Designing a minibinder against the tail terminator

A glutamate on a strand of the tail terminator, the target here, begins an acidic stretch that runs into a loop of aspartate, proline and aspartate. A helical minibinder of 94 residues lies across this stretch and the neighboring loops. All structures and binding outcomes described here are computed, and none comes from an experiment.

Target sequence: MAGLPPSVIAAQEFSPIEDLLLAALAYYLPDVKAGTLIMMAQTFPFIHLRRLDSYGVWAGDERFIDDAHMAIYAYAEDPDGDEDAGRLAEAVRASLMRARRARFGVPELGHFVGLTMTASPRRVPDWATATGPVQYADLPAGVWRYETRFDVTVRRPRQQP

Starting binder sequence: SSFAEAFGELAERFGADRERLESLGRRLDDLEERHGPELEESMDRMRSALARLEQLFEARERASPEEREEIERAIEDLLERIDRKLRKLEREYS

Predicted complex (target, then binder):
Amino acid sequence: MAGLPPSVIAAQEFSPIEDLLLAALAYYLPDVKAGTLIMMAQTFPFIHLRRLDSYGVWAGDERFIDDAHMAIYAYAEDPDGDEDAGRLAEAVRASLMRARRARFGVPELGHFVGLTMTASPRRVPDWATATGPVQYADLPAGVWRYETRFDVTVRRPRQQP
Amino acid sequence: SSFAEAFGELAERFGADRERLESLGRRLDDLEERHGPELEESMDRMRSALARLEQLFEARERASPEEREEIERAIEDLLERIDRKLRKLEREYS
């Protein structure tokens, strides 16, 4: 992955919320790949994180509180892809609920202070007729996808100037 | 367009274990011949898995060394899932 110019990196105060979500999934579901991009040669099962809108509040805590509305997709391939994707989506839901109760955190990334499911896992069509966000590429035939949505709130670690 | 022919072609084209792949193909053909109407959906999903297997073999041909190891694990995993599903169907429709 190509790096960004130094001035862009220097302006960044915190890593994306996706990094903490990826860390939590790696902790609770260590044998399932997760990412923010679907690769051309993607293997399955796979968990895909996609940021939708952010409804964060302009409040006095904005430097230490970060919000995101997330769509989380669980993918699995045939011959049992529909069942497997559904089970994976339920496992993601359960794992994130555990992360919330534990206030899962990583020193460099912060910790969860809010994780609220806003849409239960549901099957999403695999191409053109989907009502969800635009995809990077069409899914291969025989790959099934379930979507769960969460509002995520993270308390960030303090950084030195 | 039989499963045995399709799996055999993949084994030949990509240098894979011909005996293993052809055995899976013959078992699927046998099941489809005996119970095709009852298993139409299951056979469609097996055809989807076969198409996916071909895509993985093709991706392996173009992969970097790091990508190749991952793709080979995915191929093995998919073959194991095909075999497991096939064993389940064989038990149910014996």

The stretch is target E77, D78, P79 and D80, and the binder meets it with its second and third helices. Each trial makes one or two replacements in the incumbent, the best binder so far, and is judged against it. Only an improvement is carried forward.

Trial 1 combines R52→E and A59→V, both on helix 2. Under these replacements, the interface is predicted to become far weaker. Binder R52 forms a salt bridge with target E77, rests against target F44 and hydrogen bonds to the backbone of target Q42, while binder A59 only grazes target A41. The variant has no reliable pose. Placing one acid beside another is a likely cause, though the two replacements are not tested separately.

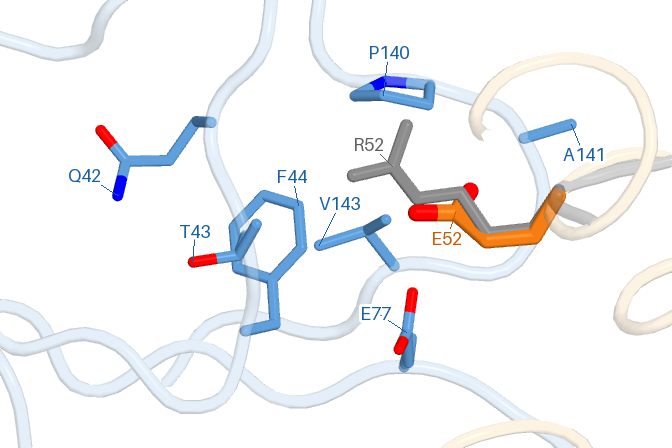
R52→E is overlaid on the earlier pose near target Q42, F44 and E77, with the old side chain gray, the new one orange and target residues blue. Each close-up shows one of several predicted models, with close polar atoms joined by dashes; a bond that most other predictions lack is treated as absent in the text.

Trial 2 is E70→L, on helix 3. The predicted outcome is a loss of affinity. Binder E70 pairs with the positive charge of target K33 and hydrogen bonds to target T43. Leucine can do neither, which may be why the variant cannot be placed with confidence.

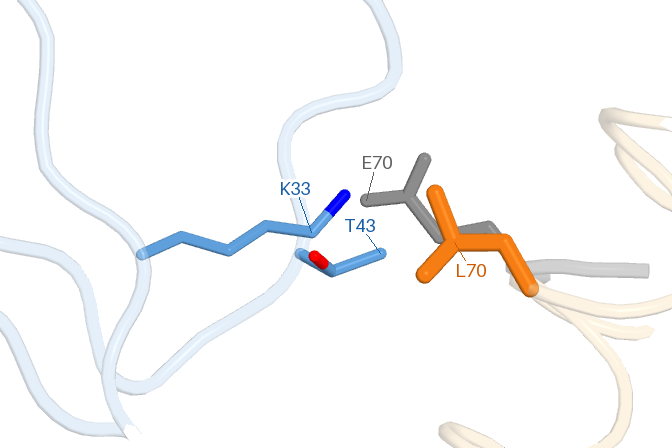
E70→L is shown with target K33 and T43.

In trial 3, the R45→V replacement on helix 2 is predicted to reduce affinity sharply. Binder R45 lies against target D78 and P79 and forms a salt bridge with the aspartate. No dependable pose emerges for valine, which presumably lacks both the reach and the charge for this loop.

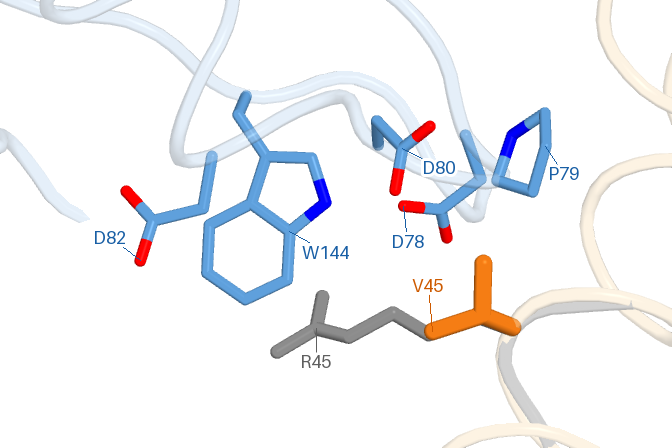
R45→V is overlaid on the earlier pose near target D78, P79 and W144.

Assuming the binder acquires A49→Y in trial 4, the complex is expected to be much less stable. Binder A49, on helix 2, sits directly against target D78. The variant's position is uncertain, but an aromatic ring probably overfills a space that suits a methyl group.

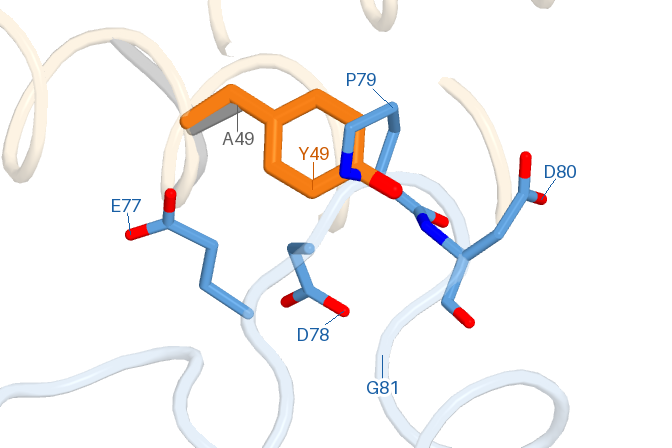
A49→Y is overlaid on the earlier pose near target E77, D78 and P79.

When A59→R is modeled in trial 5, the complex is destabilized. Binder A59 makes only a glancing contact with target A41, and the arginine variant has no trustworthy pose. With so little contact to lose, the interface offers no clear explanation.

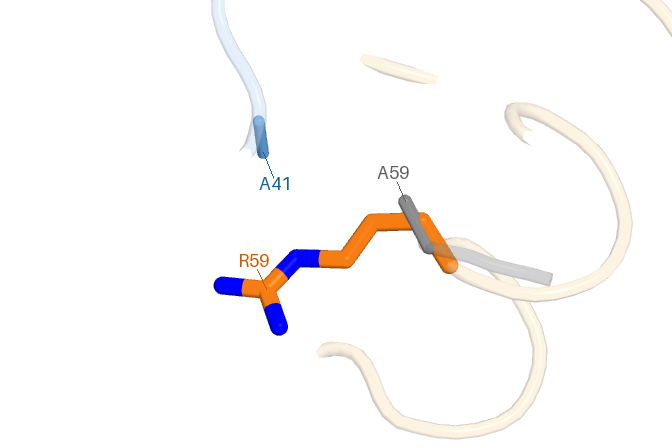
A59→R is shown with target A41.

Trial 6 joins Q55→W on helix 2 with R81→V on helix 3. Under this pair, the modeled interface becomes far weaker. Binder Q55 merely brushes target P140, whereas binder R81 supplies a second salt bridge to target E77. Losing that bridge is a plausible cause, but the variant's pose is unresolved and the bulky tryptophan may contribute.

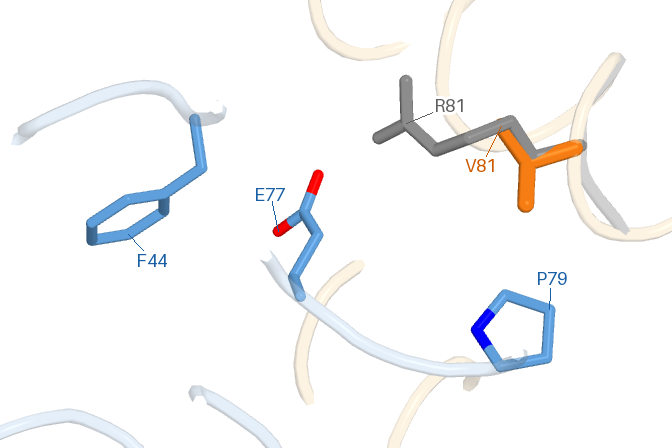
R81→V is overlaid on the earlier pose near target F44, E77 and P79.

Trial 7 is A49→L with R81→P. The predicted outcome is a large loss of affinity. No convincing pose remains. Leucine may crowd target D78, while proline removes the charge facing target E77 and may distort binder helix 3. Either could account for the result.

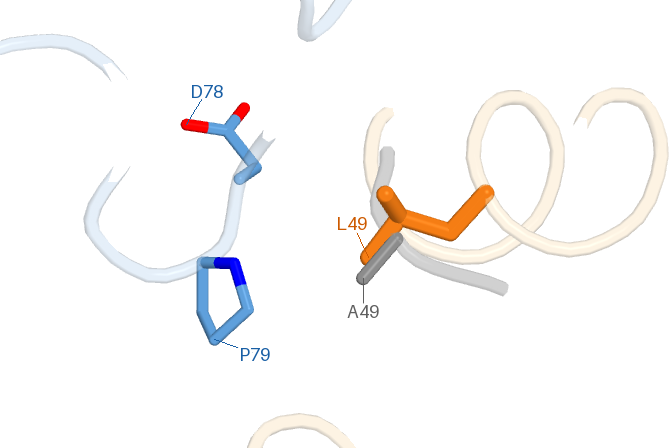
A49→L is shown with target D78 and P79.

In trial 8, the replacements R52→G and K85→M are predicted to reduce affinity greatly. Binder K85, on helix 3, lies along target P79 and forms a salt bridge with target D80. The pair removes this charge and the one binder R52 offers target E77, and glycine may also loosen helix 2. The variant cannot be reliably placed, and each replacement's share of the loss is unknown.

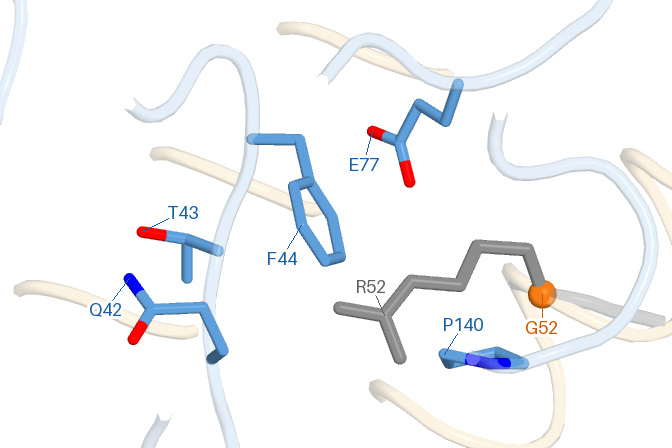
R52→G is overlaid on the earlier pose near target Q42, F44 and E77.

Assuming the binder acquires A59→N in trial 9, the complex is expected to be more stable. Asparagine settles against target A41, which alanine hardly reaches. Elsewhere, binder A49 gains contact with target P79, and binder R52 gains contact with target V143 while losing its hydrogen bond to the target Q42 backbone. Given the result with arginine, a modest, neutral extension seems to suit position 59. This variant becomes the incumbent.

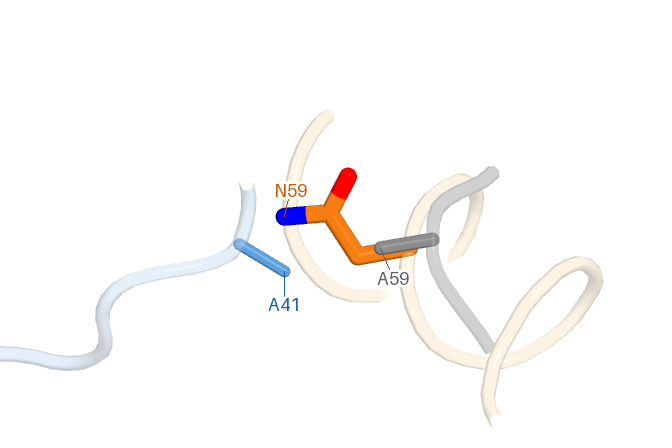
A59→N is shown with target A41.

When A74→T is modeled in trial 10, the complex is strongly destabilized. Binder A74, on helix 3, is tucked against target T43. Threonine gives no secure pose. Its branched side chain may be too wide for this spot, and it is also less favorable in a helix.

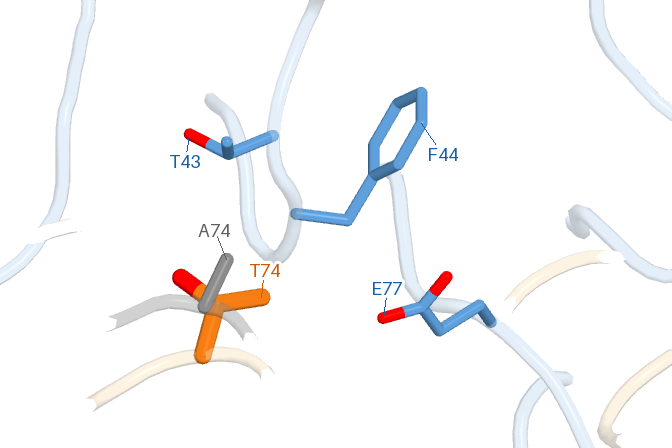
A74→T is shown with target T43, F44 and E77.

Under L56→R on helix 2, in trial 11, the interface is predicted to become far weaker. Binder L56 lightly touches target T43 and E77. An arginine might seem a natural partner for that glutamate, yet the variant has no dependable pose. Binder R52 and R81 already pair with it, so another positive charge may repel them.

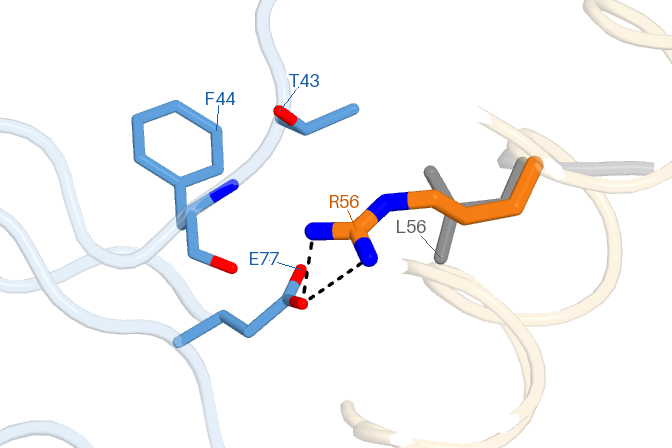
L56→R is shown with target T43, F44 and E77.

Trial 12 is R52→Y with K85→N. The predicted outcome is a large loss of affinity. In the incumbent, R52 lies among target F44, E77, G142 and V143. The variant's pose is uncertain, but neither new side chain can maintain the salt bridges to target E77 and D80, a likely cost shared with trial 8.

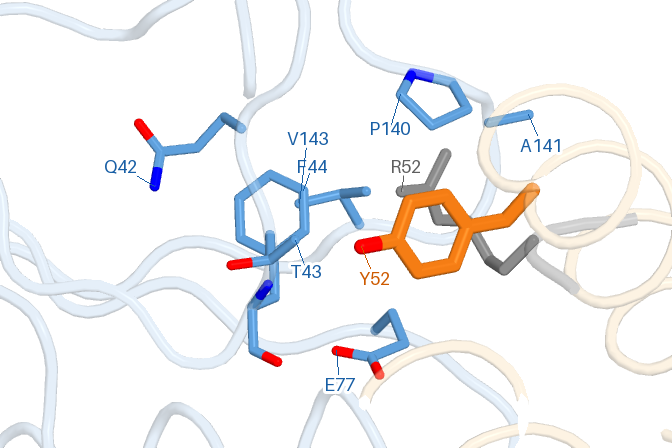
R52→Y is shown with target F44, E77 and V143.

In trial 13, the replacements R52→L and L56→A reduce the computed affinity. Binder L52 still fits against target E77, P140 and G142, but the salt bridge and the packing against target F44 and V143 are gone. Binder A56 makes no consistent contact. Nonpolar contact appears a poor substitute for the arginine, although shortening position 56 may also matter.

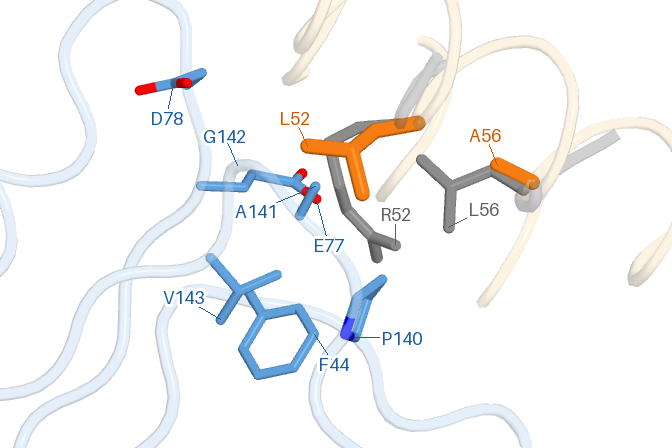
R52→L and L56→A are shown with target F44, E77, P140 and G142.

Assuming the binder acquires I71→L in trial 14, the complex is expected to be about as stable as before. On helix 3, isoleucine skims target T43, and leucine skims target A41 and T43. Exchanging similar side chains at the rim apparently changes little, and the incumbent keeps I71.

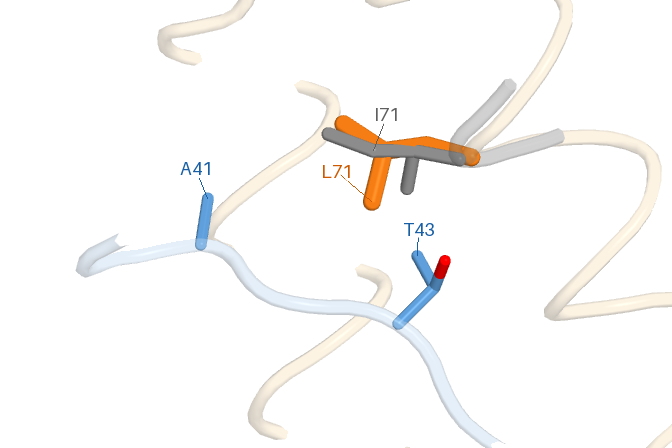
I71→L is shown with target A41 and T43.

When E70→I is modeled in trial 15, the complex is destabilized. Isoleucine retains only faint contact with target K33 and T43, without the salt bridge or hydrogen bond. Together with trial 2, this suggests that the position depends on the polar chemistry of glutamate.

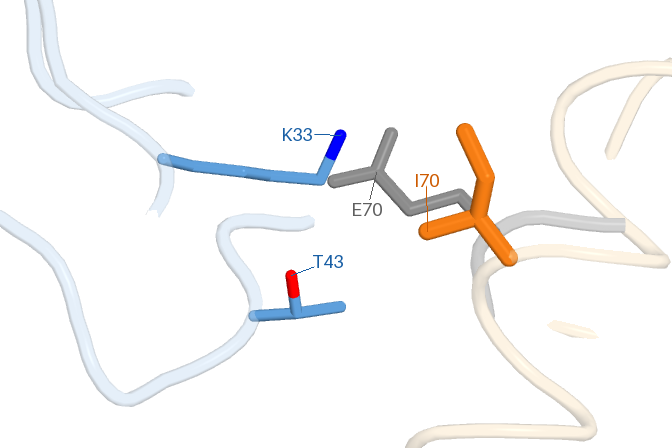
E70→I is shown with target K33 and T43.

Under L56→I, in trial 16, the predicted interface is neither appreciably stronger nor weaker. Isoleucine only just reaches target E77. Binder R45 gains a hydrogen bond to the backbone of target P79, with no evident net benefit, so the incumbent stays.

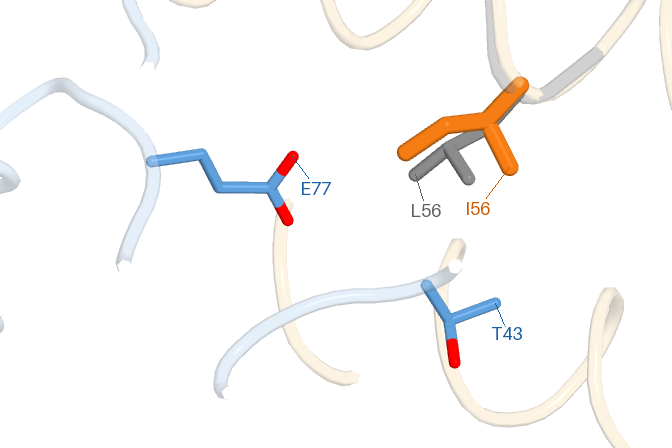
L56→I is shown with target T43 and E77.

Trial 17 is S48→G with L56→Y, both on helix 2. The predicted outcome is a large gain of affinity. Tyrosine presses against target T43 and E77 and hydrogen bonds to both that glutamate and the backbone of target F44. Glycine gives up the serine's packing and hydrogen bond with target D78, leaving light contact with target D78, A141 and G142.

The surrounding contacts shift too. Binder R81 gains a hydrogen bond to the target D78 backbone, while binder M46, L78 and K85 lose packing against target P79, E77 and D80, respectively. Tyrosine plausibly helps by reaching polar partners without adding charge, but glycine may let the helix settle differently, so neither earns the credit alone. Both join N59 in the new incumbent.

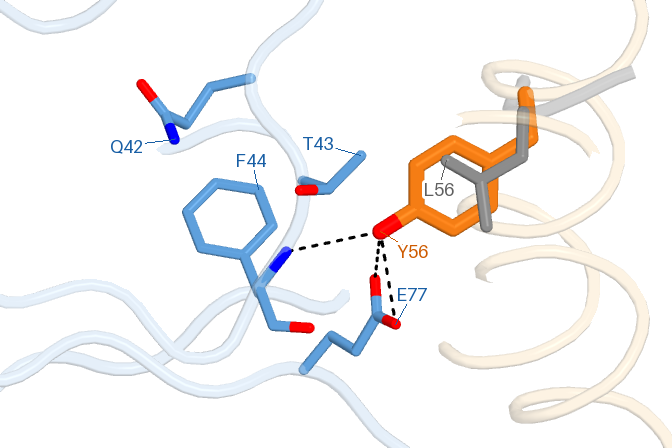
L56→Y is shown with target T43, F44 and E77.

In trial 18, the L78→Y replacement on helix 3 is predicted to reduce affinity. Binder L78 only brushes the acidic stretch, whereas tyrosine lies against target E77 and D78 and hydrogen bonds to the latter's backbone. However, binder Y56 loses its packing against target T43 and its bond to the target F44 backbone, and binder E70 loses packing against target K33. The new contacts seem to come at the expense of more useful ones, and L78 stays.

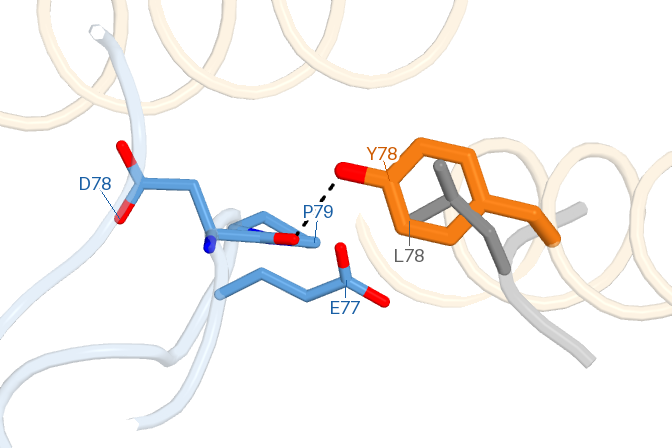
Binder L78→Y is shown with target E77, D78 and P79.

The best design overall comes from trial 17. It carries S48→G, L56→Y and A59→N and is predicted to bind far better than the starting design, with a confidently modeled interface.

Final binder sequence: SSFAEAFGELAERFGADRERLESLGRRLDDLEERHGPELEESMDRMRGALARLEQYFENRERASPEEREEIERAIEDLLERIDRKLRKLEREYS

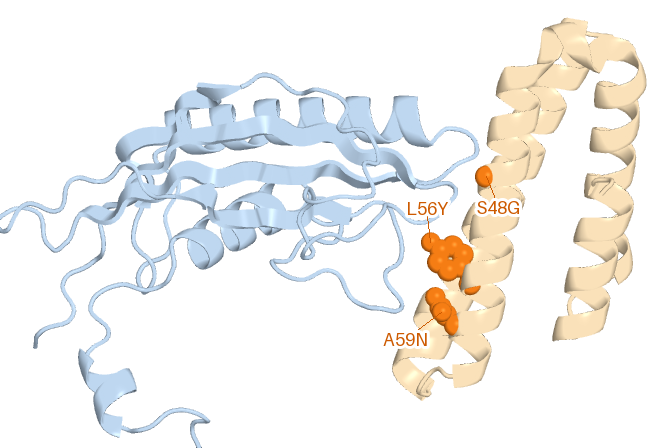
The whole final complex is shown with the target pale blue, the binder pale orange and the side chains that differ from the start as orange spheres.

The predictions favor a binder that surrounds the target's acidic stretch with long, positive side chains. Binder R45 pairs with target D78, R52 with target E77, R81 with target E77 and D84, and K85 with target D80. Of these, only R45 is tested alone. Binder E70 supplies the opposite charge for target K33 and a hydrogen bond for target T43.

Between these charges, the predictions favor alanine at binder positions 49 and 74, where space appears tight, and the best design retains the nonpolar I82 against target P79. They also favor asparagine at binder position 59 beside target A41, and tyrosine at 56, accompanied by glycine at 48, reaching target T43, F44 and E77. They argue against removing salt bridges, enlarging the two close-fitting alanines, putting arginine at binder position 56 or 59, and adding a tyrosine at binder position 78 that costs contacts elsewhere.